Biochemist: This site on a HigB family toxin, from a type II toxin-antitoxin system of Chitinophagaceae, mixes acidic, basic and aromatic side chains. How can a nanobody cover the greasy parts while satisfying the polar ones?

The target is MRLLARPIVNDFIRKHPPASVPLNDWFRKTEKADWRDFVHVKETFNSCDGIGNDRYVFNIGGNNYCVVAMINFRARFVYIRGVLTHAEYDSMRGKLDSL

The starting nanobody is QVQLVESGGGSVQAGGSLRLSCAASGSTLSPYDWGWYRQAPGKQRELVAAITRDGRPGYADFVKGRFTISRDNAKNTVYLQMNSLKPEDTAVYYCKASIRPSPERFRLYHYWGQGTQVTVSS

Here is the predicted structure of the unmutated complex.
């Protein structure tokens, strides 16, 4: 997949250094993947959830972090909308699909 | 407690059709996504089809074009229409739902149905 908005993740890693290893693993797997639909995403990341409005949530580092991304399967494009701690996720209260 | 109940399984000859249903009870929240999985004897459970909260379907390469996943949010139900069935499709089929029991919790919970047998004779 083509990954866009990577600086968002680099900024998050600067604020949260323990997230570096699991986020870089997520990047490497996502860049290598050829996702044609949601089933192919779940084959790579089985806990990935499709939350609507082309947004997908990936659990990172167990339950510590998540990535919210917009995916265009036709264009093979993943646009990173946000990287959240558990606490930031909980504060969103149903706004994740608008990121 | 959240419960998932599959129905619509049974025996059919090759080339036939079946429609599986799975209804969720015990939650007022619609599931984020649904999946259908299958498991044949001696094999690992494998993902067959999945559908997002807003109804975008996806299919494993081996079933694409023969099966159609759909959802009815008003009934908290997911469907799998299976056409052109082959003996290789013989398995127990499981539905899976991703549900957040409490909206303030980070963690999603995944719930599984008990399974329904599909048998395809040559």

Structural biologist: Each mutant is built on the best design so far and compared with it. All structures and binding outcomes here are computed, and none has been checked by measurement. Numbering is sequential along each chain, with no antibody scheme, and changes are always in the binder.

Biochemist: What does I51L+T52I+D54H do in CDR2?

Structural biologist: The starting design has no reliable pose, so the old residues have no known partners. The mutant is predicted to impair binding. It cannot be placed either, and no single change can be blamed.

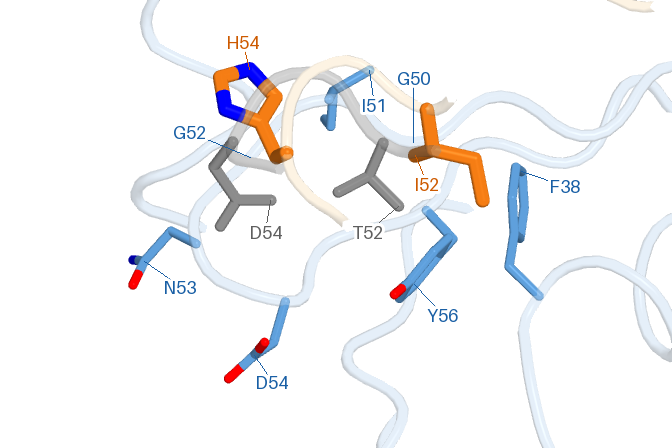
T52I and D54H near target F38, G50 and Y56, with old side chains gray, new ones orange and target residues blue. Here and below, any dashes link polar atoms that lie close in one sampled model; some don't hold up in repeat predictions, and the text doesn't count them.

Biochemist: And E104Y, trading a CDR3 acid for a ring?

Structural biologist: The glutamate's contacts are likewise unknown. Predicted binding is about the same, and the pose stays uncertain.

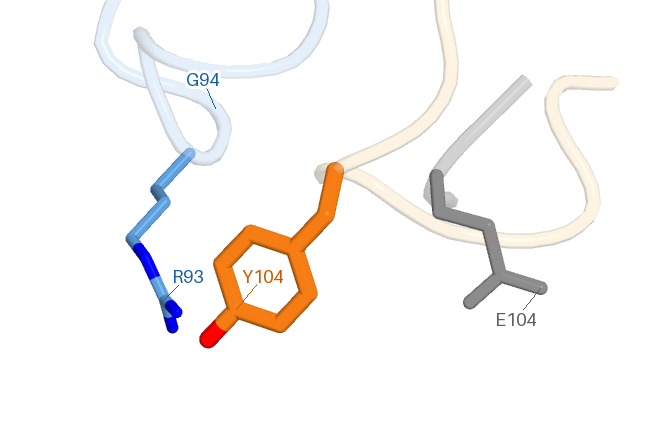
E104Y with target R93 and G94.

Biochemist: Back in CDR2, what about A50I+R53K+G58A?

Structural biologist: None of these has a defined partner to begin with. The mutant is less likely to bind, by the model. Without a trustworthy pose, I cannot say why.

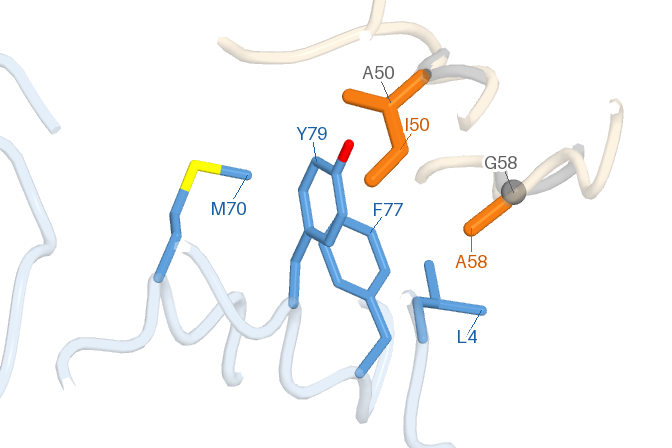
A50I and G58A near target L4, M70, F77 and Y79, with the old binder overlaid on the new pose.

Biochemist: T52V+R100W+H110T spans CDR2 and CDR3. How does it fare?

Structural biologist: Again the old contacts are undefined. The combination is computed to be unfavorable and yields no dependable pose, so we keep the starting design.

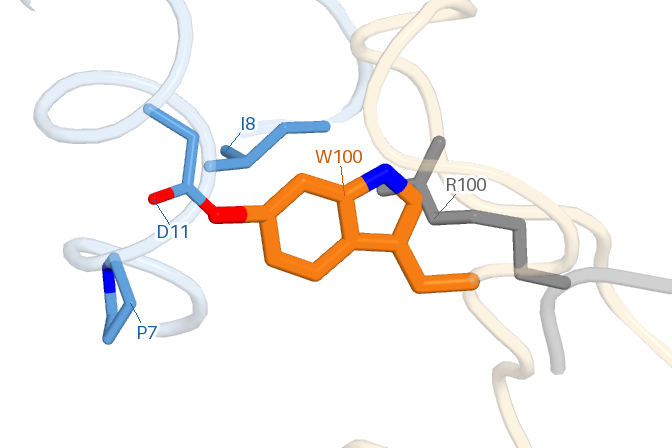
R100W near target P7, I8 and D11, with the old binder overlaid on the new pose.

Biochemist: What if R107L removes a positive charge from CDR3?

Structural biologist: The arginine has no established contacts. This change is predicted to improve binding and becomes the best design so far. A credible pose emerges, with the leucine against target H86. That ring probably suits a nonpolar neighbor better than a charged one.

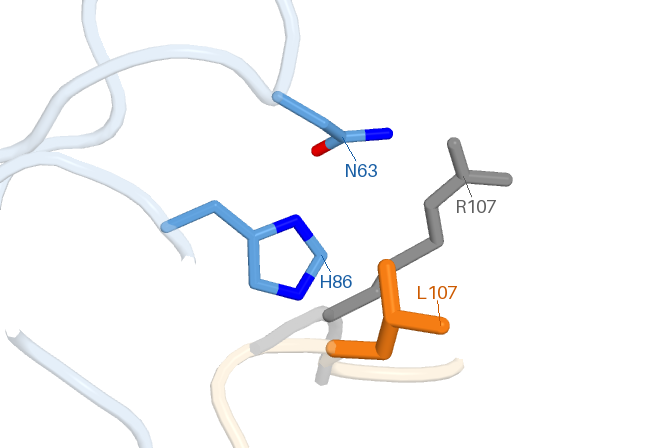
R107L with target N63 and H86.

Biochemist: On that background, what about Y32Q+F106Y+L107M?

Structural biologist: Binder Y32, in CDR1, rests on target I51. In CDR3, L107 meets target H86, while F106 lies against target N63, Y65, C66, H86 and Y89 and hydrogen-bonds through its backbone to D90. Predicted binding is much stronger, and all three changes carry forward.

Binder Q32 only grazes target G50. Y106 sits on target Y89, D90 and M92, and M107 on H86, Y89 and D90, both making backbone hydrogen bonds to D90. Binder T52, R53 and D54 gain contacts with target Y56, G50 and N53, respectively, although binder R100 loses its bonds to target D49 and Y89, and E104 leaves target R93. A better overall fit may explain the gain, but no one change can take the credit.

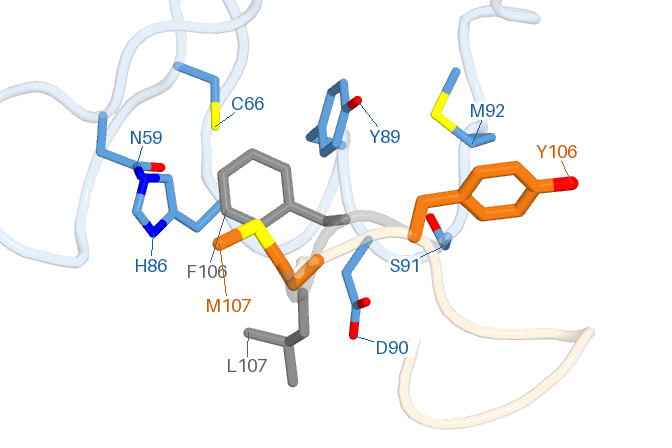
F106Y and L107M near target H86, Y89, D90 and M92, with the old binder overlaid on the new pose.

Biochemist: What happens with D33Y+T52V+L108H, one change in each CDR?

Structural biologist: Binder D33 touches target F38 and D49, despite sharing the latter's charge, and hydrogen-bonds to the G50 backbone. Binder T52 contacts target F38, G50 and Y56, and L108 leans on target D49. The mutant is predicted to impair binding severely, and the pose is no longer reliable. Tyrosine may crowd this spot, but any of the three could be responsible.

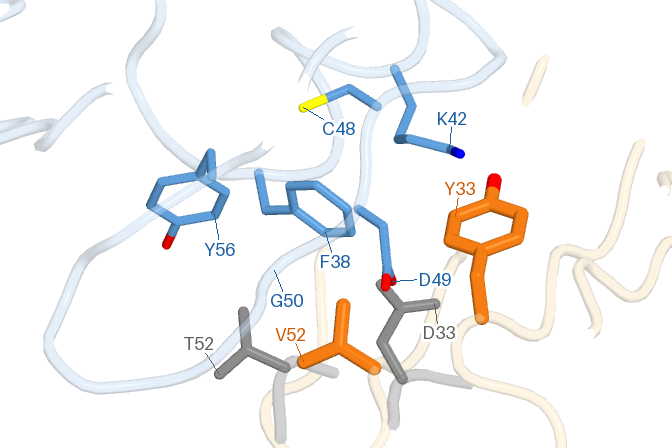
D33Y and T52V near target F38, D49, G50 and Y56.

Biochemist: And G58R alone, in CDR2?

Structural biologist: The glycine just brushes target D37 and V39. With arginine, the design is far less likely to bind, by the model, and has no convincing pose. The nearby acid might seem inviting, but there may be no room for so long a side chain.

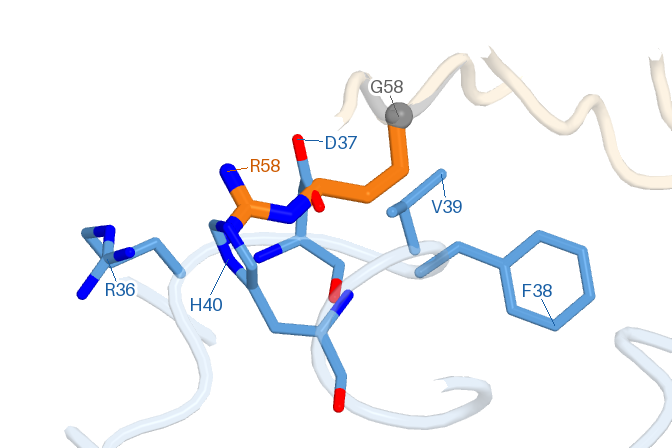
G58R near target D37, F38 and V39, with the mutant overlaid on the earlier pose.

Biochemist: How about H110W in CDR3?

Structural biologist: The histidine rests on target S47 and hydrogen-bonds to D49. Tryptophan is computed to be highly unfavorable, leaving the pose undefined. Its large ring system probably cannot fit this polar patch while keeping that bond.

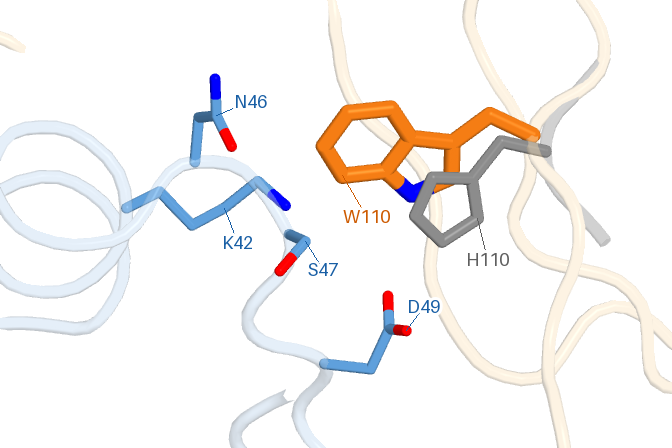
H110W near target S47 and D49, with the mutant overlaid on the earlier pose.

Biochemist: What do you see for Q32S+A50N+R53M?

Structural biologist: Binder Q32 skims target G50, and A50 sits against target F38. Binder R53 pairs backbones with target G50 and both touches I51 and hydrogen-bonds to its backbone. Predicted binding is much weaker, with no reliable pose. A polar amide beside the phenyl ring could be costly, as could losing the arginine, but these effects cannot be separated.

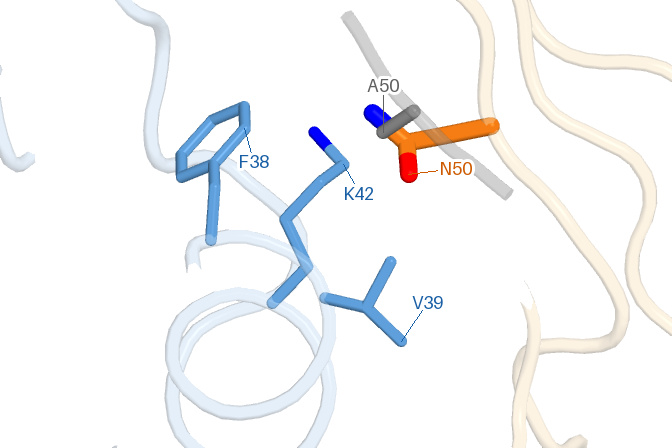
A50N with target F38, V39 and K42.

Biochemist: S98A takes a hydroxyl out of CDR3. What follows?

Structural biologist: That serine hydrogen-bonds to target D49. The change is predicted to improve binding, giving a new best design so far. Alanine makes only glancing contact with D49, but binder H110 now packs against that aspartate and M107 reaches target C66. Perhaps the smaller residue lets the loop settle, which is worth more than the lost bond.

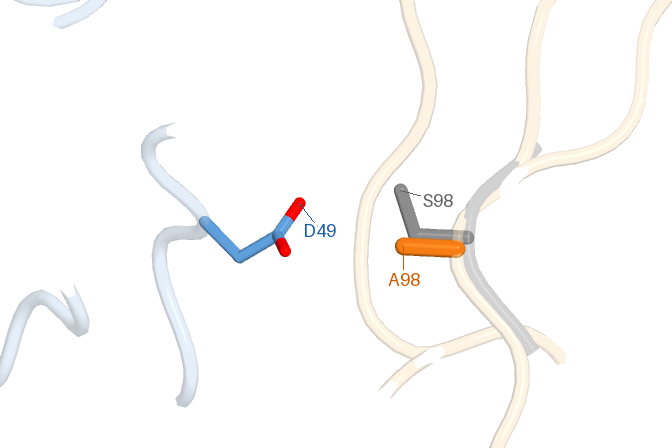
S98A with target D49.

Biochemist: Then what does H110K do beside the same acid?

Structural biologist: The histidine contacts target S47 and D49 and hydrogen-bonds to the latter. Predicted binding is essentially unchanged, so histidine stays. Lysine forms a salt bridge with D49 and a hydrogen bond to the S47 backbone, apparently an even trade. Unlike tryptophan, it offers a slim polar partner.

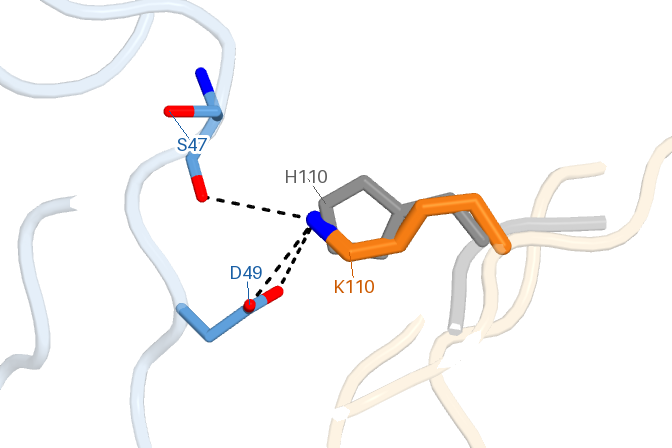
H110K with target S47 and D49.

Biochemist: What about shortening a CDR2 side chain with I51V?

Structural biologist: Binder I51 hardly reaches target F38. The change is computed to be neutral and is not kept. Valine makes the same faint contact, so the extra carbon seems to add little.

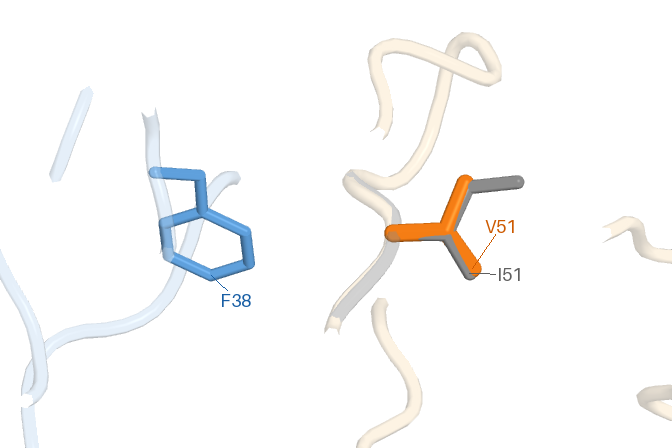
I51V with target F38.

Biochemist: And Y106F, restoring the original residue?

Structural biologist: The tyrosine now lies across target Y89, D90, M92 and R93, with backbone hydrogen bonds to D90 and another bond to the G94 backbone. The mutant is about as likely to bind, by the model, and tyrosine remains. Phenylalanine loses the G94 bond, keeps the rest and adds target L96. The hydroxyl therefore looks dispensable.

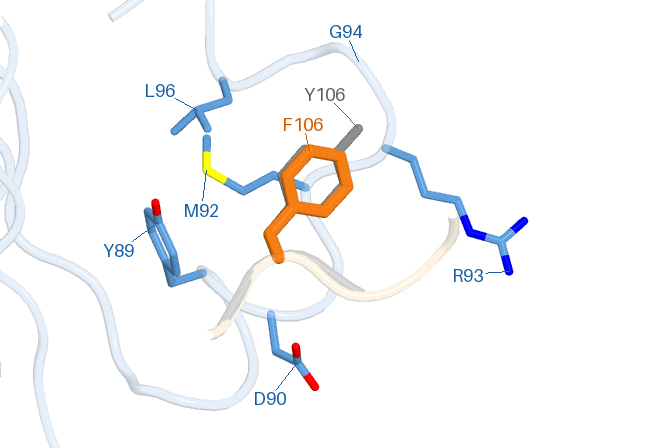
Y106F with target Y89, D90, M92, R93, G94 and L96.

Biochemist: D33N turns the CDR1 acid into an amide. What is the result?

Structural biologist: Binder D33 sits by target F38, close to the like charge of D49, and bonds to the G50 backbone. The change is predicted to impair binding. Asparagine keeps the F38 and G50 contacts and even hydrogen-bonds to D49. However, binder T52 leaves target G50 and Y56, and binder R53 loses its backbone pairing with G50. The aspartate may help hold CDR2 in place, outweighing the repulsion.

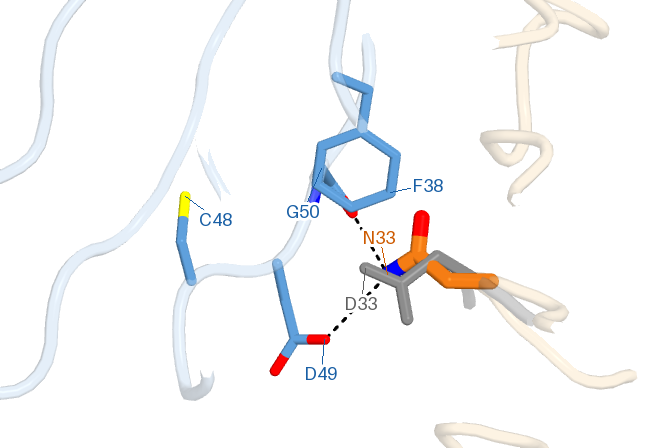
D33N with target F38, C48, D49 and G50.

Biochemist: What about Y106R?

Structural biologist: The ring covers target Y89, D90, M92 and R93, and the residue bonds to D90 and G94. Predicted binding is weaker. Arginine retains those bonds, adds one to the target M92 backbone and exchanges R93 for L96. The contacts alone do not explain the loss, but since tyrosine and phenylalanine both serve, an aromatic face probably fits best.

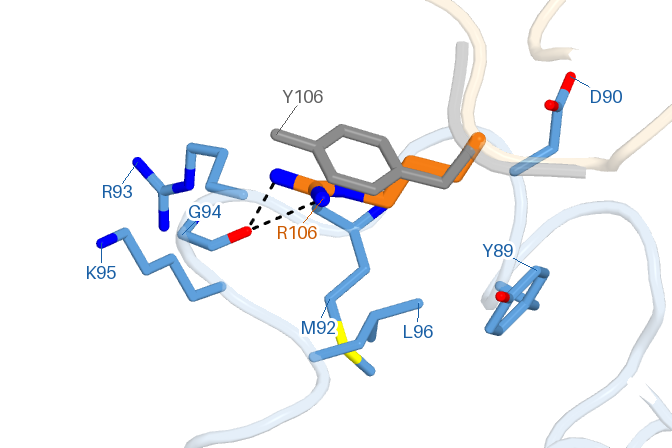
Y106R with target Y89, D90, M92, G94 and L96.

Biochemist: And a ring in CDR2, with I51F?

Structural biologist: The isoleucine has only its marginal contact with target F38. Phenylalanine is computed to be strongly unfavorable. It merely grazes target F38 and K42, and the pose shifts. Binder D33 gives up target F38, D49 and G50 for a salt bridge with K42, while binder framework residues Y37 and L47 meet target N46 and E43. Since valine is tolerated, the ring's bulk may be disturbing the loop.

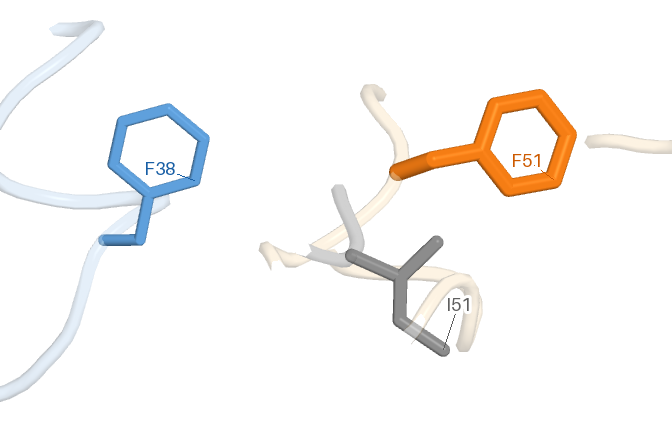
I51F with target F38.

Biochemist: How does Y59N fare, also in CDR2?

Structural biologist: Binder Y59 hydrogen-bonds through its backbone to target D37. Predicted binding barely moves, and the change is not adopted. Asparagine makes the same bond, which presumably does not depend on the side chain.

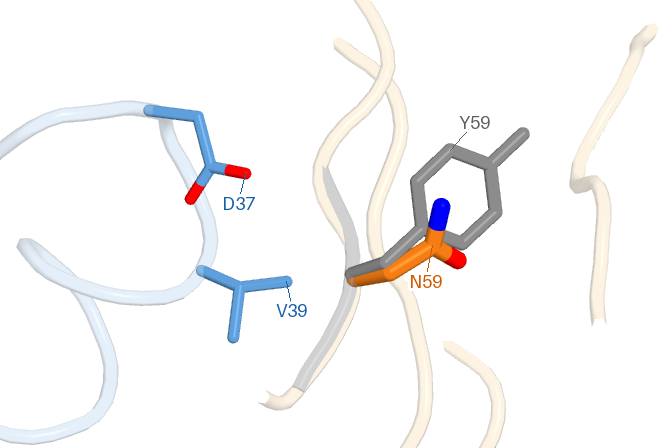
Y59N with target D37 and V39.

Biochemist: Which design comes out best overall?

Structural biologist: The one carrying Y32Q+S98A+F106Y+R107M. Its predicted binding is far stronger than the start's, and its interface is modelled with confidence.

Its sequence is QVQLVESGGGSVQAGGSLRLSCAASGSTLSPQDWGWYRQAPGKQRELVAAITRDGRPGYADFVKGRFTISRDNAKNTVYLQMNSLKPEDTAVYYCKAAIRPSPERYMLYHYWGQGTQVTVSS

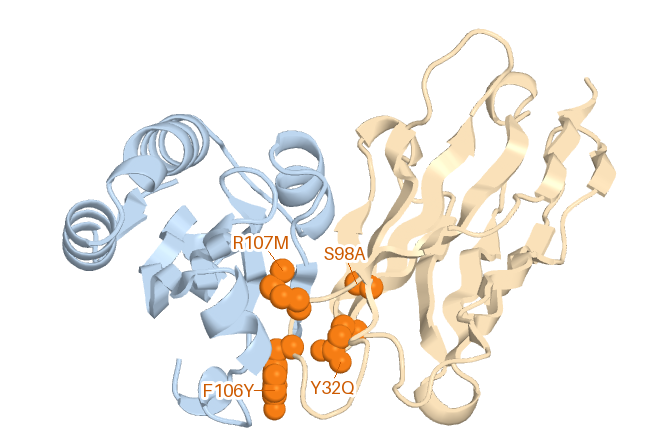
The whole final complex, target pale blue and binder pale orange, with side chains that differ from the start as orange spheres.

Biochemist: So what does this target want from a binder?

Structural biologist: The predictions favor a CDR3 that grips the target helix bearing H86, Y89 and D90. That means an aromatic residue at binder 106, a nonpolar one such as methionine at 107, and backbone hydrogen bonds from both to D90. Beside target D49, they favor alanine over serine at binder 98, and histidine or lysine at 110.

Around target F38 and G50, they favor keeping binder D33, with A50, T52 and R53 also making contact, though those three are only changed in combinations. Binder R56, D61 and R105 add salt bridges to target D54, R36 and D90, respectively, but their contributions are untested.

Avoid bulky replacements such as phenylalanine at binder 51, arginine at 58 and tryptophan at 110, as well as arginine at 106 or 107. On this surface, the predictions favor a good overall fit above any single extra hydrogen bond.